# Replacements in a two-helix minibinder against an RNA methyltransferase

The starting design was a 63-residue minibinder with two helices joined by an acidic loop. Both helices lay against the target, ribosomal RNA large subunit methyltransferase H from Beijerinckia indica subsp. indica.

Target: MRLQLIGIGRTKAGAERELTARYLERAGQAGRAIGFPSVELREIEESRARRGDERKAQEGKAIRALLQPASLIVAFDEHGRSIDSEGFADCLGQARDSGKAMMHFLIGGADGLEPALTESAAFVFAFGKMTWPHQLVRIMAAEQIYRAMTILGHHPYHRA

Starting binder: SDEEELKKYAKELMKILNGEDDDDDDGDDGDMSEEEAEKREKRLDKAEKILEMFWRRLNEALQ

A model of the two together, with the target as the first chain:
Amino acid sequence: MRLQLIGIGRTKAGAERELTARYLERAGQAGRAIGFPSVELREIEESRARRGDERKAQEGKAIRALLQPASLIVAFDEHGRSIDSEGFADCLGQARDSGKAMMHFLIGGADGLEPALTESAAFVFAFGKMTWPHQLVRIMAAEQIYRAMTILGHHPYHRA
Amino acid sequence: SDEEELKKYAKELMKILNGEDDDDDDGDDGDMSEEEAEKREKRLDKAEKILEMFWRRLNEALQ
């Protein structure tokens, strides 16, 4: 099953971009032997519309253009279900075993995701009950994906 | 509290991502690129350790 992280907003060169790239590269390497042949990042430019609802709608349209048929959609949203790393890994493993061709992970911009996307997602997850700075959410998602590969591959990186 | 520890890790991580670490005032953008690469590498290694501690605490809090 191919994994694709879709993020709203282009990361400038620096520590944030490089740290995200480190985790996604490691996830791709660890995932190949266990049924995850690729992990990629797609960046969509933030909308310049003045209204938050228009920004979300324009960004949502751009996200939908990337979604593959017969895929599973995961949204990261602060109002989503809190899930630990083992539960997240089980979610990925079950989707792979069910024969899904791709899993999309959606991270909204400053205004969050368009509601229609979160309503249509198979899963809506949060990183605990707290709101995190926008710069951290993409890095956290990338590390969580890598951690899930290590759990499913039985590597000692993760300790419960 | 778990919430306060998680916020502390997040704050430290933000300082690293924004370049707010103690040794950040070299001020020269053209010379010593190998030295700059080593400093960045060390900052990223520090950030990974903080993120590992963050996830350990978050996963424990969700049990």

The binder's first helix covered a largely nonpolar stretch of the target that included Met130, Trp132 and Leu136. Its second helix ran from the target's charged Glu18, Arg22 and Arg26, past Phe127 and Met140, to Asp84 and Ser85.

All structures and outcomes here are computed, so each verdict comes from a model and none from an assay. Each mutant was made from, and compared with, the best design up to that point, called the working design.

## The middle of the second helix

Glu48→Asp + Trp55→Arg ranked far worse than the start. Binder Glu48 had formed salt bridges with target Arg22 and Arg26, while Trp55 had rested against Phe127, Met140 and their neighbors. The mutant could not be placed reliably on the target. Aspartate has a shorter reach, and arginine brings a charge to a partly greasy site near target Arg147, so either could have been responsible.

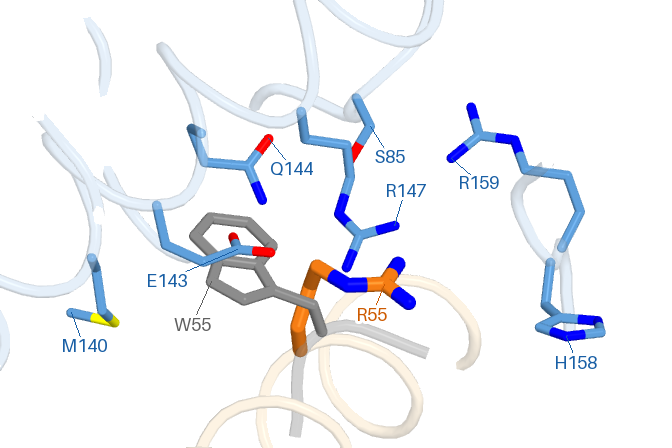
Trp55→Arg near target Met140, Glu143, Gln144 and Arg147, with the old side chain gray, the new one orange and target residues blue. The close-ups each come from a single predicted structure, whose polar contacts are dashed; the discussion ignores those that don't recur across predictions.

Glu48→Tyr alone was a large predicted loss, again leaving the binder's position uncertain. Tyrosine could in principle lie against target Leu19 and Tyr23 as the glutamate had, but it cannot form salt bridges with the arginines. The likely lesson was that this site needed the negative charge, had no room for a ring, or both.

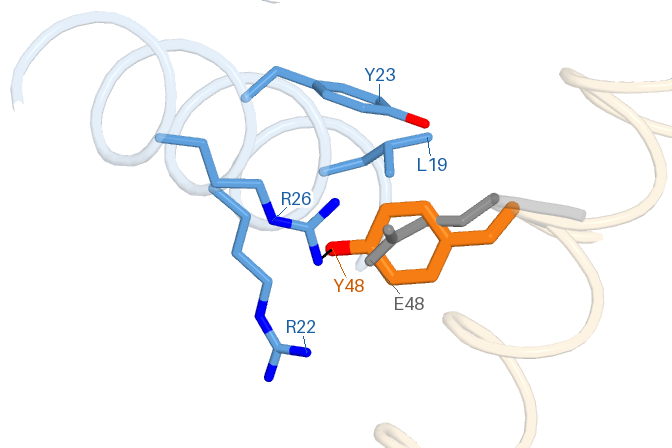
Glu48→Tyr with target Leu19, Arg22, Tyr23 and Arg26.

## The first helix and positions elsewhere in the binder

Met14→Gln + Glu41→Asn left the ranking essentially unchanged. Binder Met14 had touched target Pro133, Gln135 and Leu136, and glutamine kept only the Leu136 contact. Asn41 exchanged a salt bridge with target Arg22 for a hydrogen bond, while removing a negative charge from beside target Glu18. Both replacements may have been mild, or their effects may have cancelled.

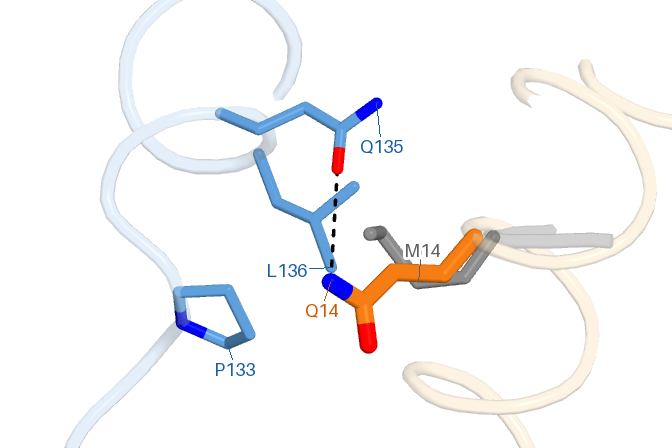
Met14→Gln with target Pro133, Gln135 and Leu136.

Met14→Ala was less likely to bind, by the model. Alanine only grazed target Leu136, and binder Leu17 also lost its contact with target Ile139. Since glutamine had been tolerated in the previous pair, position 14 seemed to need enough length to reach Leu136 more than it needed methionine itself.

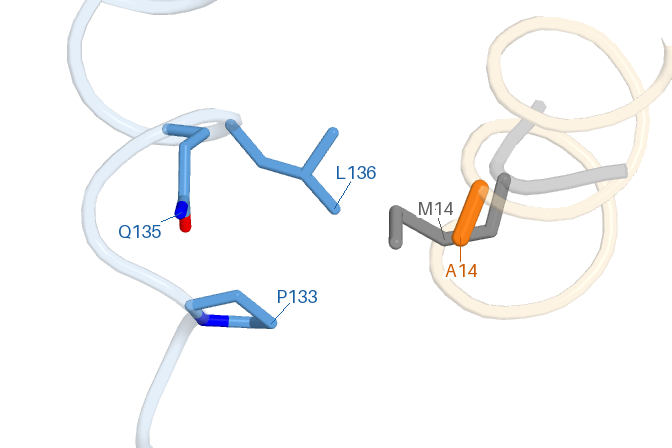
Met14→Ala with target Pro133, Gln135 and Leu136.

Leu17→Ala + Gln63→Pro was computed to be strongly unfavorable. Binder Leu17 had fitted between target Ala15, Glu16 and Ile139. Alanine scarcely reached the first two and missed Ile139, and binder Met14 lost its hold on target Pro133 and Gln135. Position 63 had no lasting target contact in either form, which made the lost leucine the likelier cause, though it was not tested alone.

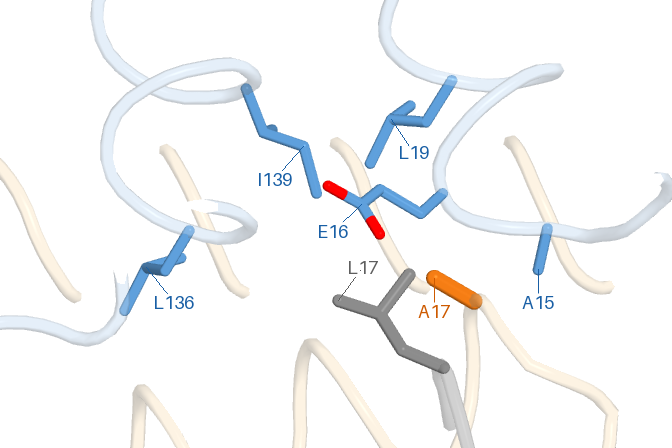
Leu17→Ala with target Ala15, Glu16, Leu136 and Ile139.

With Glu3→Pro + Leu51→Ala, the design ranked much worse. Binder Leu51 had sat against target Tyr23 and Glu143, whereas alanine merely brushed Leu19, Tyr23 and Ile139. Pro3 gave up the glutamate's contact with target Met130. A hollow in the middle of the interface was a plausible explanation, but the proline may have contributed.

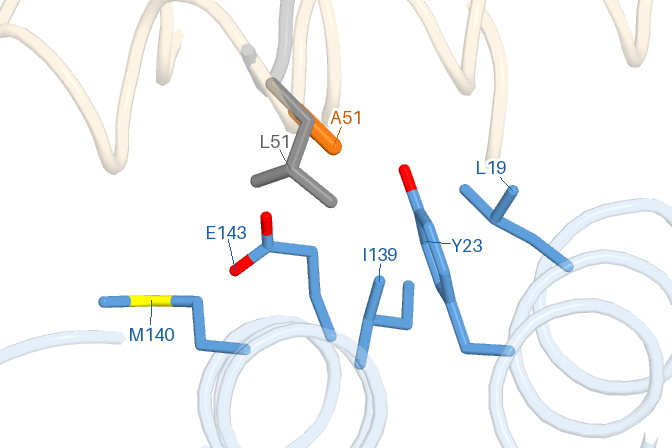
Leu51→Ala with target Leu19, Tyr23, Ile139, Met140 and Glu143.

## Along the second helix

Phe54→Ala + Arg56→Lys was a predicted gain and became the working design. Binder Phe54 had leaned on target Trp132 and Met140, and alanine retained only a faint touch on Trp132. Neither residue at position 56 engaged the target steadily.

Elsewhere, binder Leu6, Leu17 and Leu44 picked up contacts with target Trp132, Leu136 and Leu19, respectively, while binder Glu3 lost Met130 and Trp55 lost Arg147. Removing the ring may have let the helices settle more comfortably, although the two replacements were never separated.

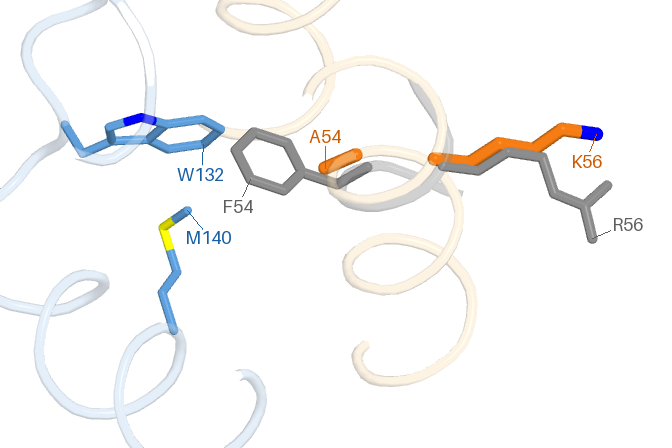
Phe54→Ala + Arg56→Lys, with target Trp132 and Met140.

Leu13→Val + Leu44→Arg was much less likely to bind, by the model, which found no dependable placement for it. Binder Leu13 had contacted target Leu136, and Leu44 had nestled among Ala15, Glu18, Leu19 and Arg22. Valine is shorter and less suited to a helix, while arginine would bring positive charge close to target Arg22. Either could explain the result.

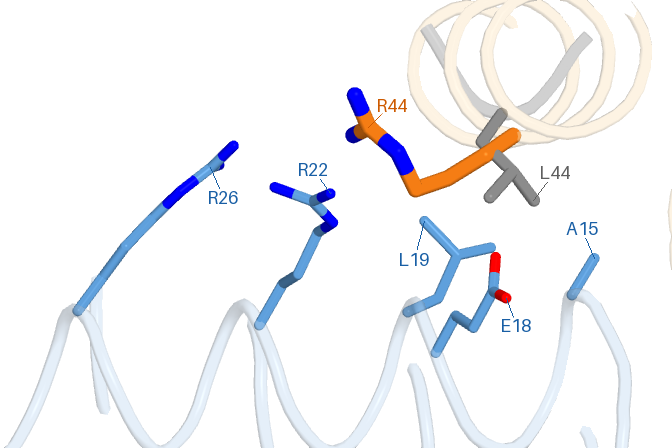
Leu44→Arg with target Ala15, Glu18, Leu19, Arg22 and Arg26.

Glu41→Met + Asn59→His ranked worse. Met41 gave up the salt bridge with target Arg22 and hardly reached that residue. His59 preserved asparagine's hydrogen bonds to the side chain and backbone of target Ser85 and rested against Asp84. Binder Leu44 and Ala47 both lost contact with target Leu19, although Glu48 gained it. Asn41 had kept a polar link to Arg22 in an earlier, neutral pair, so losing that link may have mattered, but the histidine could not be excluded.

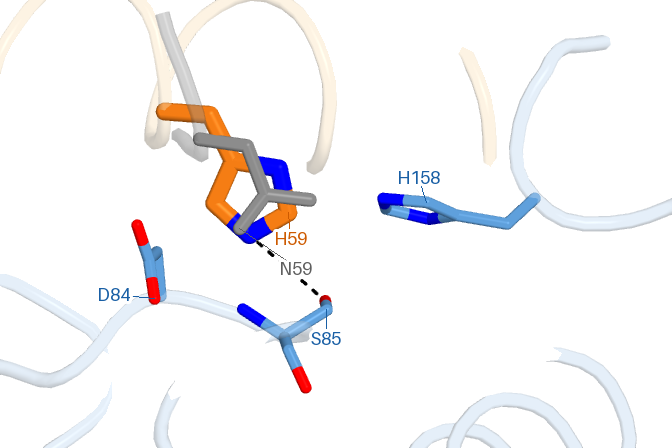
Asn59→His with target Asp84, Ser85 and His158.

## The connecting loop and the Phe127 patch

Asp26→Glu in the binder made no appreciable difference to the prediction. This loop position had no persistent contact with the target before or after, and the replacement kept the charge while lengthening the side chain by one carbon.

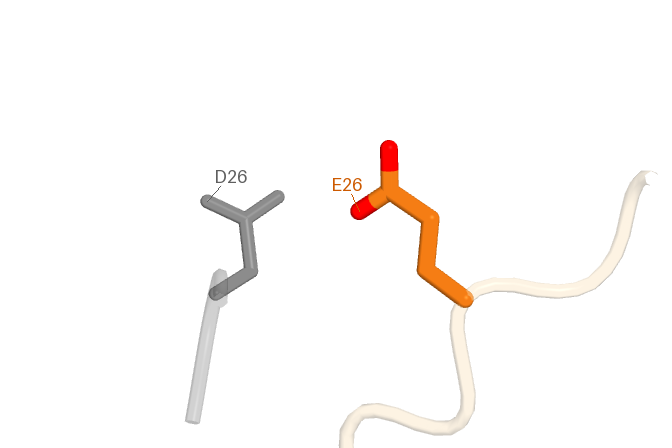
Asp26→Glu, with the old binder laid onto the new pose and no target residue near enough to draw.

Binder Asp22→Val ranked about level with the working design. Neither side chain engaged the target, although binder Asn59 gained a contact with target Asp84 elsewhere. Even exchanging a charge for a nonpolar group apparently mattered little at this loop position.

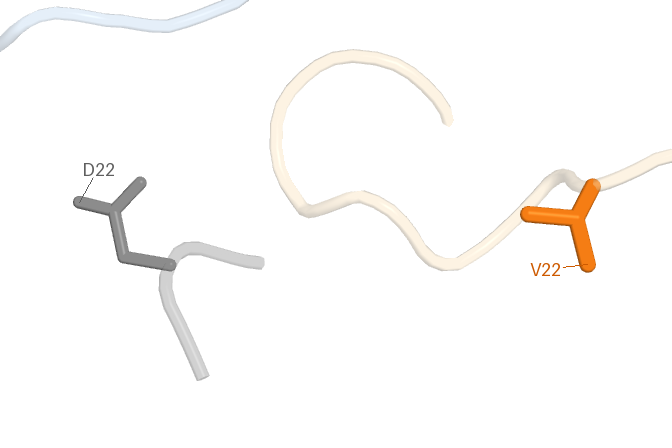
Asp22→Val, with the old binder overlaid on the new pose and no target residue close enough to show.

Asp22→Glu + Leu58→Phe was computed to be neutral. Binder position 22 again stayed clear of the target. Leu58 had touched target Phe127 and Trp132, and phenylalanine kept Phe127 while trading Trp132 for Gly128. With other nonpolar contacts shifting around target Leu19 and Leu136, the larger ring seemed to be accommodated without adding anything overall.

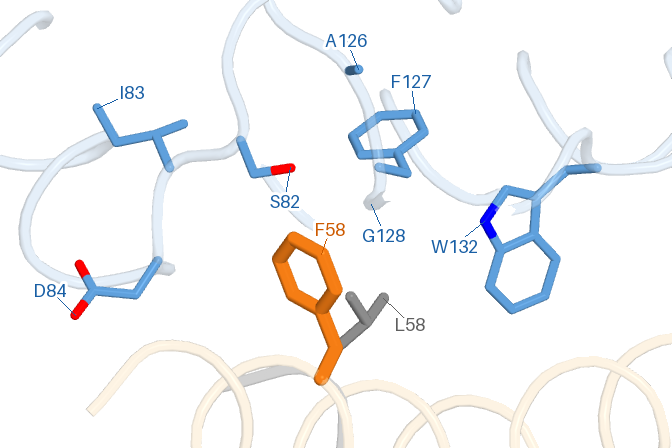
Leu58→Phe with target Ile83, Asp84, Phe127, Gly128 and Trp132.

Trp55→Phe was more likely to bind, by the model, and was carried into the working design. Phenylalanine kept tryptophan's contacts with target Phe127, Met140, Glu143 and Gln144 but could not donate its hydrogen bond to Glu143. Nearby, binder Asn59 shifted its packing from target Ser85 to Asp84.

Because this replacement came alone, it showed that the hydrogen bond was dispensable in this design. The smaller ring may simply have fitted better, though the contacts did not establish why.

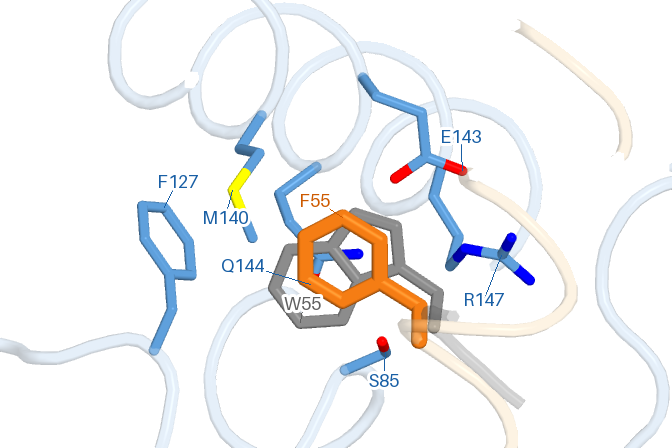
Trp55→Phe with target Phe127, Met140, Glu143 and Gln144.

## Around Tyr23 and its neighbors

Lys7→Tyr + Leu51→Gly brought a large predicted loss, with no trustworthy arrangement of the complex. Binder Lys7 had lain against target Met130, and Leu51 against Tyr23 and Glu143. Glycine removes the side chain entirely and tends to destabilize helices. Both mutants that shrank Leu51 fared badly, which pointed to a need for bulk there, although each carried a second replacement.

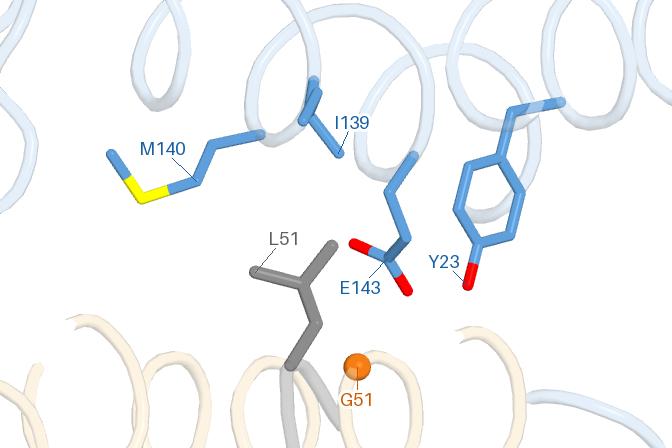
Leu51→Gly with target Tyr23, Ile139, Met140 and Glu143.

Glu52→Asp ranked much the same as the working design. Binder Glu52 had rested against target Tyr157, whereas the shorter aspartate formed a salt bridge with Arg147. Binder Leu51 also lost its contact with target Glu143. The new ion pair may only have compensated for the lost packing.

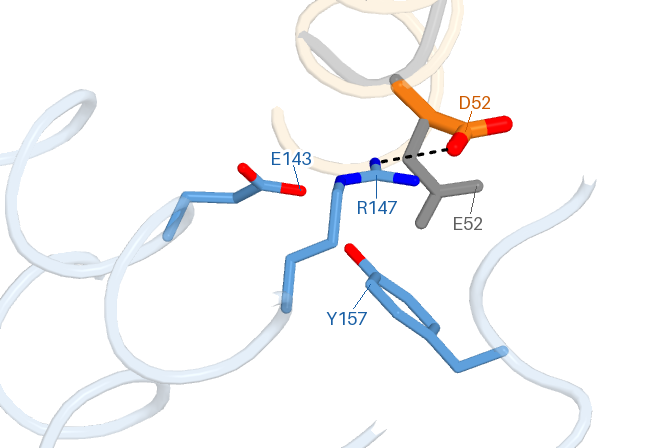
Glu52→Asp with target Glu143, Arg147 and Tyr157.

Leu17→Met + Glu48→Lys was computed to be highly unfavorable, and its position on the target was unresolved. Binder Leu17 had been surrounded by target Ala15, Glu16, Gln135, Leu136 and Ile139, and methionine would at least keep that position nonpolar. Lysine, however, reversed the charge facing target Arg22 and Arg26. Repulsion was the more plausible cause, consistent with the losses in the other mutants lacking Glu48, but the methionine's share remained unknown.

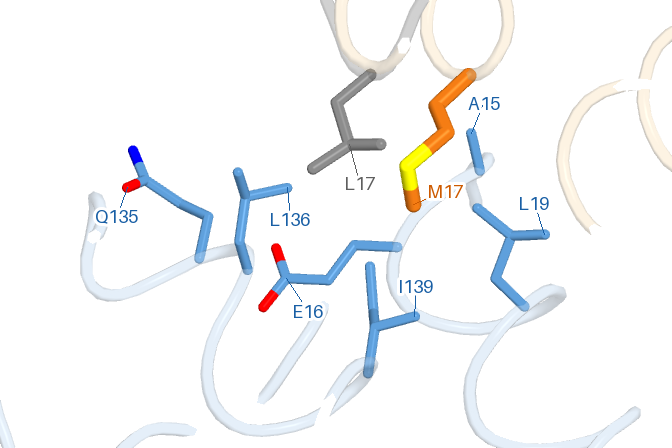
Leu17→Met, with the mutant laid onto the earlier design's pose beside target Ala15, Glu16, Gln135, Leu136 and Ile139.

## The loop and the ends of the helices

Asp26→Glu + Ser33→Thr produced no clear predicted change. These binder positions, in the loop and at the start of the second helix, stayed out of steady contact with the target. Both replacements were conservative, and the result agreed with the earlier test of Asp26→Glu alone.

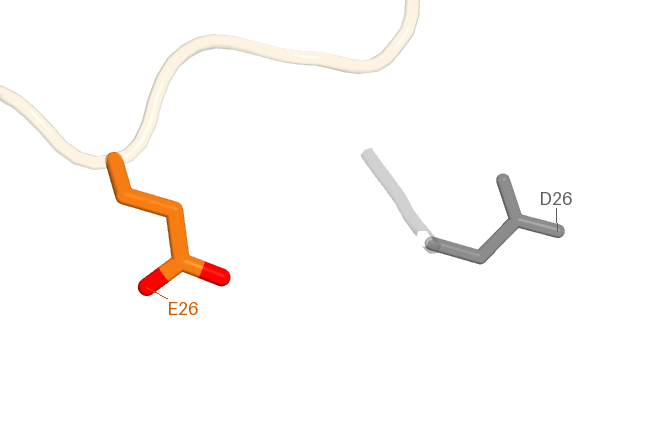
Asp26→Glu, with the old binder superimposed on the new pose and no target residue within drawing range.

Lys7→Glu left the binder about as likely to bind, by the model. Glutamate lay against target Met130 just as lysine had. That contact probably depended on the carbon portion of the side chain, which would explain why the sign of the charge mattered so little.

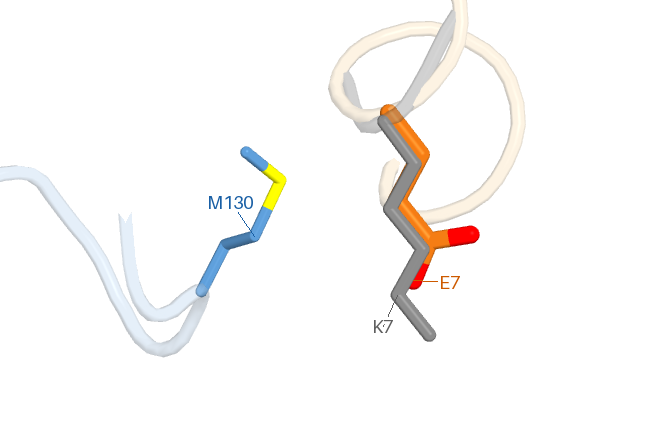
Lys7→Glu with target Met130.

Arg40→Gln + Leu62→Ile ranked neither better nor worse. Binder Arg40 had formed a salt bridge with target Glu18, while glutamine only skimmed Gly14, Ala15 and Glu18. Ile62 kept leucine's contacts with target Ser82, Ile83 and Asp84, and binder Leu58 regained Trp132. The salt bridge at this edge appeared expendable, at least alongside the isoleucine.

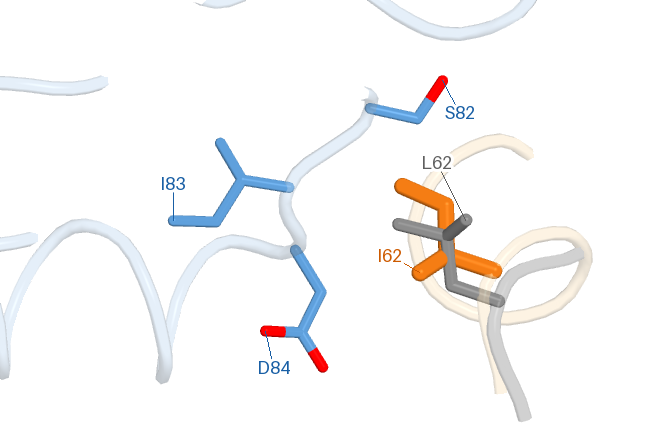
Leu62→Ile with target Ser82, Ile83 and Asp84.

## What this target wants from a binder

The best design overall carried Phe54→Ala + Trp55→Phe + Arg56→Lys. It ranked better than the start, and its interface was predicted with confidence.

Final binder: SDEEELKKYAKELMKILNGEDDDDDDGDDGDMSEEEAEKREKRLDKAEKILEMAFKRLNEALQ

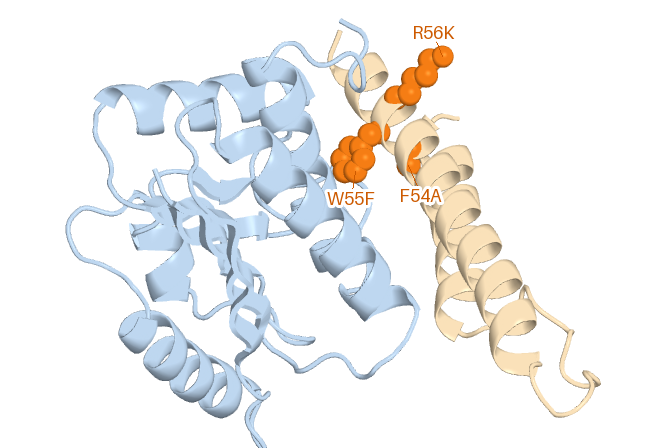
The whole final complex, with the target pale blue, the binder pale orange and side chains that differ from the start shown as orange spheres.

The predictions favor a broad nonpolar face, with glutamate at binder position 48 to meet target Arg22 and Arg26. They favor a side chain at position 14 long enough to reach target Leu136, and phenylalanine over tryptophan at 55, against Phe127 and Met140. Alanine at 54 was favored in combination with lysine at 56, so more bulk was not always useful.

The predictions also support keeping the binder's leucines at 13, 17, 44 and 51, which cover target Leu136, Ile139, Leu19 and Tyr23, although that evidence came from paired replacements. Polar residues at 41 and 59 appear suited to target Arg22 and Ser85. There was more freedom at binder positions 7, 40, 52, 58 and 62 and at the loop positions tested, but no predicted gain.

The main things to avoid, by the model, are replacing Glu48 and cutting Met14 down to alanine. Shrinking the interface leucines or putting arginine at 44 or 55 also looks risky, though none of those replacements was tested alone.